Side-chain swaps in a nanobody against a Nitrosopumilus DUF6659 family protein

The site on this DUF6659 family protein from Nitrosopumilus sp. posed a problem of mixed chemistry. Acidic and basic side chains lay among nonpolar ones, so a binder had to cover greasy surface while accommodating charges of both signs. All structures and binding outcomes here were computed, not measured.

Target sequence: MAIITSKKIKNFDDICKKILQNKDIRYICILNKMGNLILEKKQNRVKFLLPDKKSRGLYLKLKLESSLIKDFDDELGQLEFIVTYRKKIQMISIPIYGNLVMISVKKNANSRLIANTVLNLFRKIIN

Starting nanobody: EVQLVESGGGVVQPGGSLRLSCVASRIPLSYYSMAWYRQTPGNQRDWLATIFSDDATDYADSVKGRFTVSRDNAKNTVYLQMNSLRPEDTALYYCRDRVHNYWGQGTLVTVSS

Predicted starting complex, target first:
């Protein structure tokens, strides 16, 4: 497993800190090309809904899903994000340069606004 | 190569306290989530606590209120403060980040009945 560079991880850390200022966000993580966790931050006092092992399985499935449907980017345009609505939470998956940013938000959050804000922040600093 | 080295284990009476340390090399812990696990013979490793890079924490119900995870980024070290120890807390204690597959040798905690 390749170790991410100090400069790249600092950039991800800075963006995730900014994103987590929005109190509607429960959790944010970044997955590498292999679906492995690079970085994560949790909103204080938010409790995880899944045990660690189940969460890891979910992340792998989300990364696979985004990778599979990007096959249609030439025809449909580049995939920007996927939102999954659930009764307890919403989940946002954003493919960024081979990585996947996954965001868990409150049930009633404005997930489209959050997704666009996050996408723009990552696009500004990832080269 | 990344190394995680646990220390601070020992023998303690029920009701006592211990502070475990986990020192990391070759990765800056300031960016990573770190977790503590424990293992008894013949059993899987049980998750106990996680501290995130922004110092948010989460705990297993079995240790909530008794154990506190913390970090010192300047020393690249994560701590597990264990209070009100019970005989069932006797185990080999490990730290781990969620990116690495390394497990150290652990540090043994024995709570005598």
């Amino acid at each position: 497993m390749a170790i991410i560079t100090s400069k790249k991880i600092k950039n991800f850390d800075d963006i995730c800190k900014k994103i987590l200022q929005n109190k509607d966000i429960r959790y944010i993580c970044i997955l590498n090309k292999m679906g492995n966790l690079i970085l994560e931050k949790k909103q204080n006092r938010v409790k995880f809904l899944l045990p660690d092992k189940k969460s890891r399985g979910l992340y792998l499935k989300l990364k696979l899903e985004s990778s599979l449907i990007k096959d249609f980017d030439d025809e449909l345009g580049q995939l920007e994000f996927i939102v999954t609505y659930r009764k307890k939470i919403q989940m946002i998956s954003i493919p960024i340069y081979g990585n996947l940013v996954m965001i868990s938000v409150k049930k009633n959050a404005n997930s489209r606004l959050i997704a666009n804000t996050v996408l723009n922040l990552f696009r500004k600093i990832i080269n | 190569e990344v190394q995680l080295v646990e220390s601070g284990g020992g023998v303690v009476q029920p009701g006592g306290s211990l502070r475990l340390s986990c020192v990391a090399s070759r990765i800056p812990l300031s960016y990573y989530s770190m977790a503590w696990y424990r293992q008894t013979p013949g059993n899987q490793r049980d998750w106990l606590a996680t501290i995130f890079s922004d110092d948010a924490t989460d705990y297993a119900d079995s240790v909530k209120g008794r154990f506190t995870v913390s970090r010192d980024n300047a020393k690249n070290t994560v701590y597990l403060q264990m209070n009100s120890l019970r005989p069932e807390d006797t185990a080999l204690y490990y730290c781990r980040d969620r990116v690495h597959n390394y497990w150290g040798q652990g540090t043994l905690v024995t709570v005598s009945s």

Residues were numbered sequentially along each chain, without an antibody numbering scheme, and every swap was made in the binder.

In round 1, the binder carrying Y31→R was computed to bind less well than the starting design. In CDR1, Y31 had rested against target I9, K10 and D13, whereas the variant could not be placed reliably. Arginine probably replaced the ring's packing poorly, especially beside the positive K10.

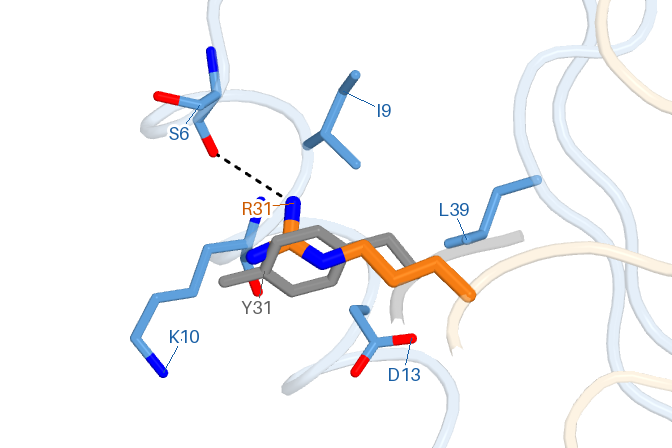
Y31→R near target I9, K10 and D13, with the old side chain gray, the new one orange and target residues blue. Throughout, dashed lines are the polar contacts of just the one model drawn; the description keeps to bonds found in a majority of the models.

In round 2, Y31→H + T57→V was predicted to make a poorer binder. No dependable pose showed what became of the Y31 packing or of the backbone hydrogen bond between CDR2 T57 and target K42. Either swap could have been responsible.

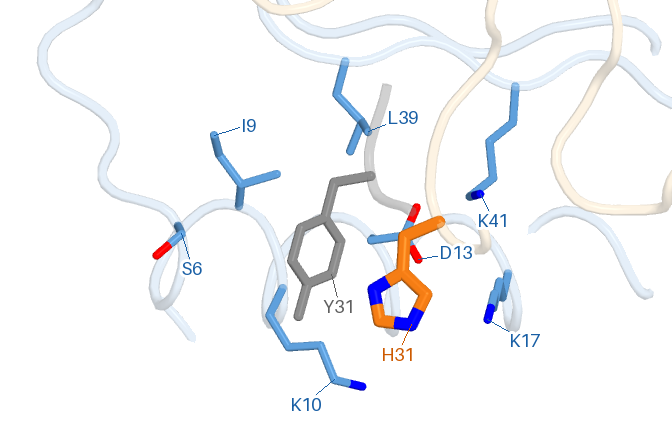
Y31→H beside target I9, K10 and D13.

Calculations for round 3 indicated that Y31→F + S33→R disfavored complex formation. Phenylalanine kept the ring without its hydroxyl, while arginine replaced a small CDR1 serine that touched and hydrogen-bonded to target E40. The new geometry was uncertain, and the two effects could not be separated.

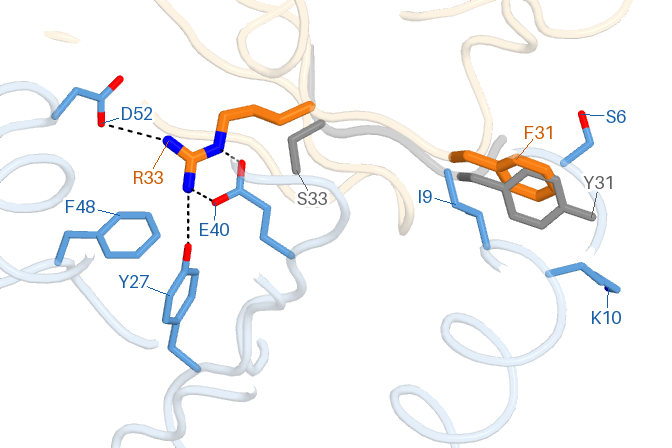
Y31→F + S33→R with target I9, K10, E40 and D52.

With R98→E in round 4, modelled binding ended up worse. In CDR3, R98 had formed salt bridges with target E40 and D52 and a backbone hydrogen bond with target R56, despite their like charges. The variant had no clear placement, plausibly because glutamate repelled the acids that arginine had attracted.

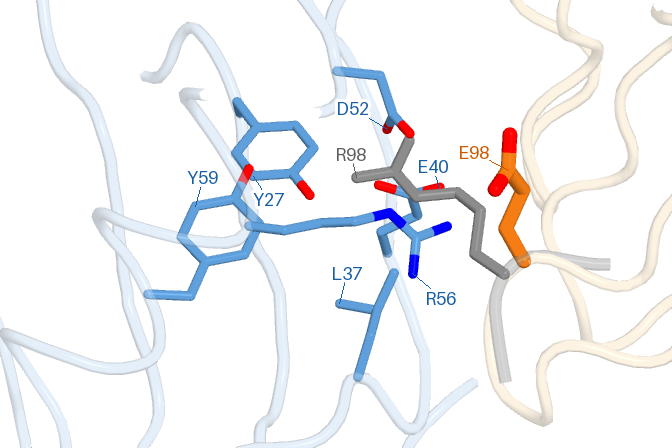
R98→E laid onto the earlier pose, near target E40, D52 and R56.

The S53→N variant of round 5 was predicted to bind worse. S53 in CDR2 had hydrogen-bonded to target K41, and no reliable pose emerged without it. Asparagine can also form hydrogen bonds, so the shorter reach of serine may have mattered.

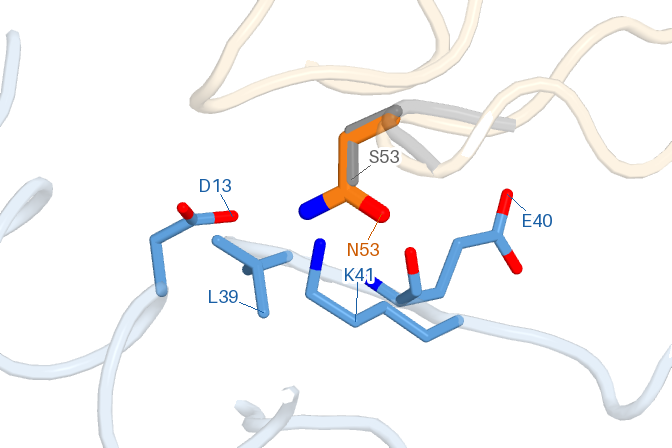
S53→N laid onto the earlier pose, near target E40 and K41.

Computationally, Y31→G + D54→W in round 6 compared unfavorably with the start, which remained the best design so far. Glycine removed the ring that lay on target I9, K10 and D13, and tryptophan added bulk where CDR2 D54 had only grazed target L20, K41 and K42. The complex was too uncertain to assign blame.

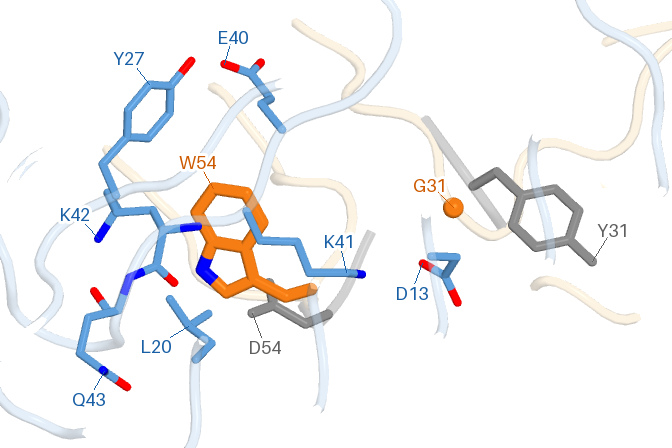
Y31→G + D54→W laid onto the earlier pose, with target D13, L20, K41 and K42.

In round 7, R96→H was predicted to make a better binder and was carried forward. R96 in CDR3 had held a positive charge close to target R56, whereas histidine only brushed that residue. Being shorter and mostly neutral, it probably relieved repulsion.

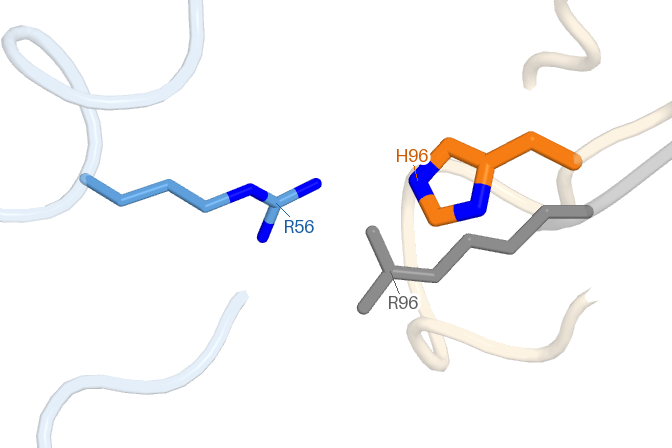
R96→H beside target R56.

Calculations for round 8 indicated that adding F52→W favored complex formation, and this swap was also kept. The larger CDR2 ring lay against the same target residues, E40, K42 and F48, and may have covered them more fully. Elsewhere, binder D58 gained a salt bridge with target K42, while binder S33 lost its packing against target E40.

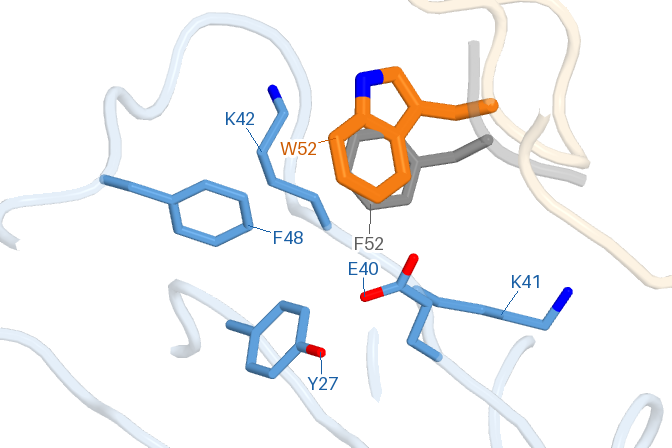
F52→W against target E40, K42 and F48.

With N101→D in round 9, modelled binding ended up about the same, and the swap was not kept. N101 in CDR3 had made no steady contact, and aspartate scarcely reached target R56. The opposite charges presumably met too loosely to help.

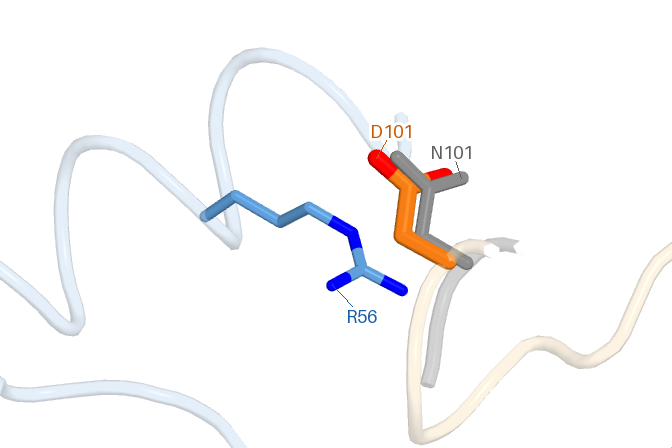
N101→D near target R56.

The R98→H + V99→L variant of round 10 was predicted to bind far worse than the best design so far. It replaced the arginine that bridged target E40 and D52 and enlarged its CDR3 neighbor, which then sat against target L37, I38 and E40. No trustworthy pose remained, and lost charge pairing, crowding or both could have contributed.

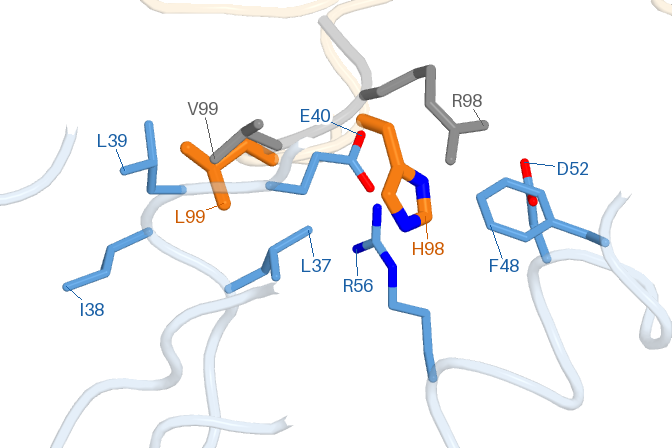
R98→H + V99→L laid onto the earlier pose, with target L37, I38, E40 and D52.

In round 11, the binder carrying Y31→A + D58→S was computed to bind far less well. The pair removed both the ring on the target helix bearing I9 and the CDR2 carboxylate paired with target K42. The variant could not be positioned with confidence, and neither loss was isolated.

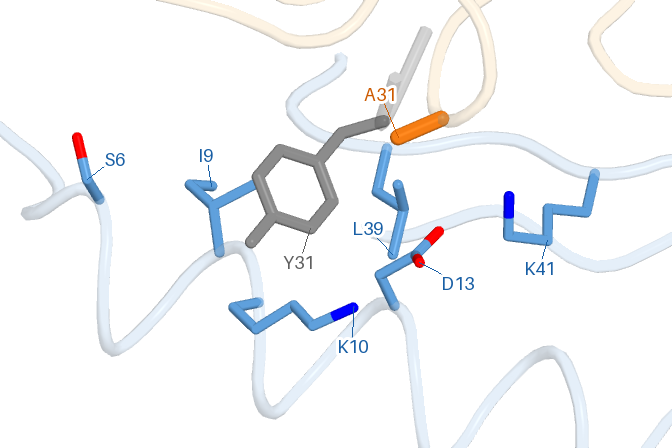
Y31→A facing target I9, K10 and D13.

In round 12, R98→K + V99→P was predicted to make a much poorer binder, and its pose was unresolved. Lysine kept the charge but lacked arginine's broad hydrogen-bonding head, which may have been needed to span target E40 and D52. Proline could equally have distorted CDR3 where valine had met target L37 and I38.

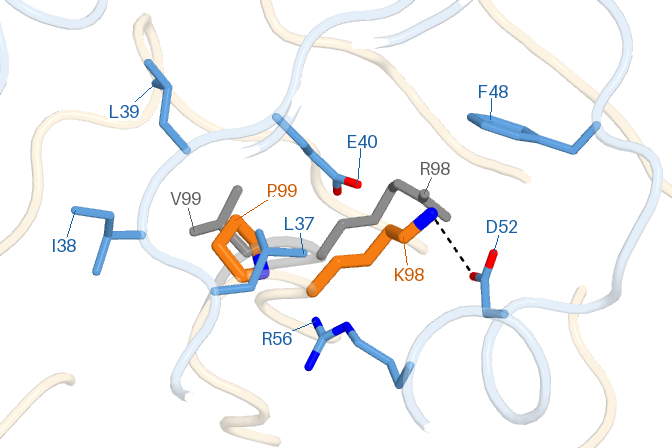
R98→K + V99→P near target L37, I38, E40 and D52.

Calculations for round 13 indicated that L29→I + S30→R favored complex formation, and both swaps joined the best design so far. Neither CDR1 position touched the target steadily before or after, although binder S33 regained its packing against target E40. A shift in loop shape was possible, but direct contacts at the swapped positions did not explain the gain.

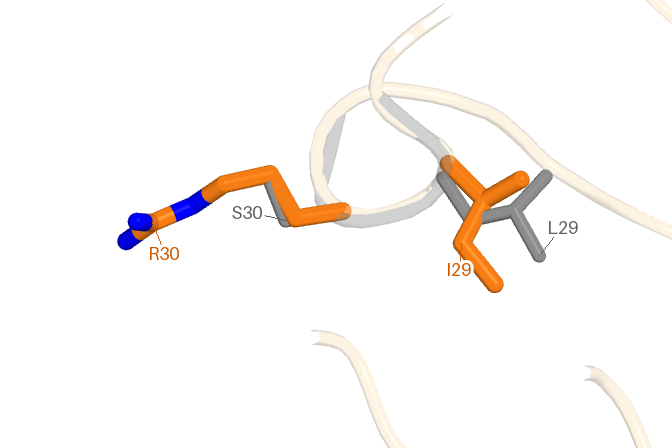
L29→I + S30→R, with no target residue close enough to be drawn.

With Y32→M + D58→T in round 14, modelled binding ended up far worse. Y32 in CDR1 had pressed against target I9, whereas methionine only skimmed I9 and I38. Threonine reduced the salt bridge with target K42 to a glancing contact, and binder I27 lost its packing on target I3. The cost may have been shared between the two loops.

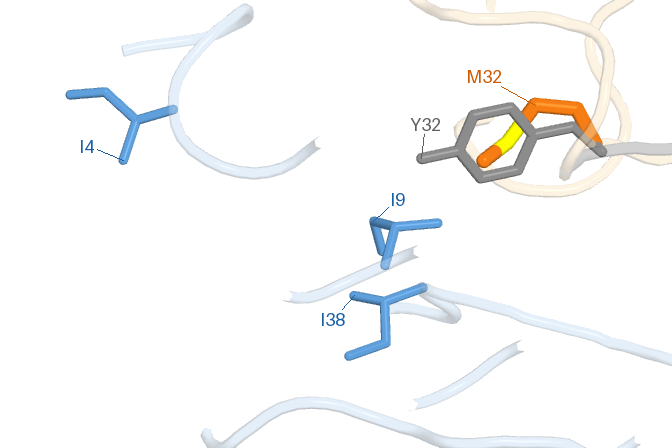
Y32→M near target I4, I9 and I38.

The Y31→S + W52→F variant of round 15 was predicted to bind far worse and gave no reliable pose. It took the CDR1 ring away from target I9, K10 and D13 and restored the smaller CDR2 ring at target E40, K42 and F48. Rounds 1 and 8 suggested that both changes could have hurt.

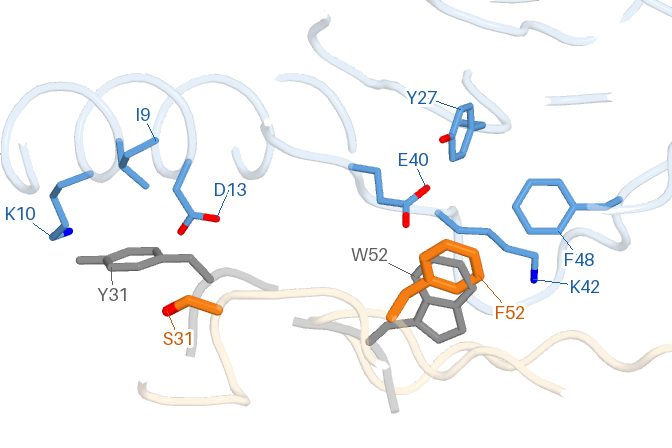
Y31→S + W52→F with target I9, K10, D13, E40, K42 and F48.

Computationally, S33→R alone in round 16 compared unfavorably with the best design so far. Arginine exchanged serine's hydrogen bond and packing at target E40 for salt bridges with E40 and D52. Binder V2 also gained packing on target I3, as did binder R98 on target D52 and R56. These added contacts did not explain the decline, though sharing the same acids with R98 may have carried a cost.

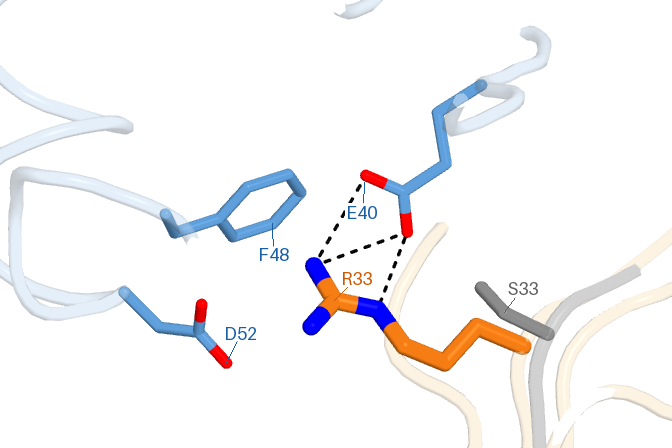
S33→R beside target E40, F48 and D52.

In round 17, Y32→W was predicted to make a far poorer binder. Tryptophan still lay against target I9, but binder I27 again lost its contact with target I3. That loss accompanied both replacements of Y32, suggesting that tyrosine helped to hold CDR1 in a suitable shape.

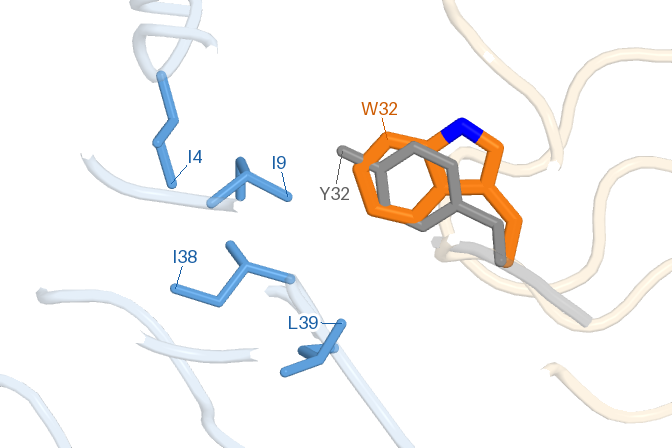
Y32→W near target I4, I9, I38 and L39.

The best design overall came from round 13 and carried L29→I + S30→R + F52→W + R96→H. It was predicted to bind far better than the start, with moderate confidence in the modelled interface.

Final nanobody: EVQLVESGGGVVQPGGSLRLSCVASRIPIRYYSMAWYRQTPGNQRDWLATIWSDDATDYADSVKGRFTVSRDNAKNTVYLQMNSLRPEDTALYYCHDRVHNYWGQGTLVTVSS

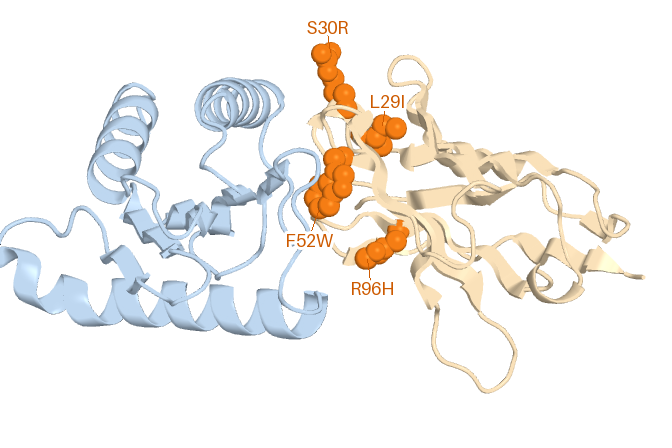
The final complex, with the target pale blue, the binder pale orange and the side chains that differ from the start as orange spheres.

Taken together, the predictions favored aromatic and nonpolar packing supported by well-placed charges. Binder Y31 and Y32 covered the target helix around I9, and tryptophan outperformed phenylalanine at binder position 52, against target E40, K42 and F48. Binder I27 and H100 met target I3, while binder V99 lay on target L37 and I38. The favored polar residues were arginine at 98 for target E40 and D52, aspartate at 58 for target K42, and small serines at 33 and 53 for target E40 and K41, respectively. Support for D58 and V99, as for I29 and R30, came only from paired swaps.

The predictions also preferred histidine to arginine at binder position 96, beside target R56. They weighed against replacing either CDR1 tyrosine, reversing the charge at 98 or enlarging the two serines, even where a larger side chain offered new salt bridges.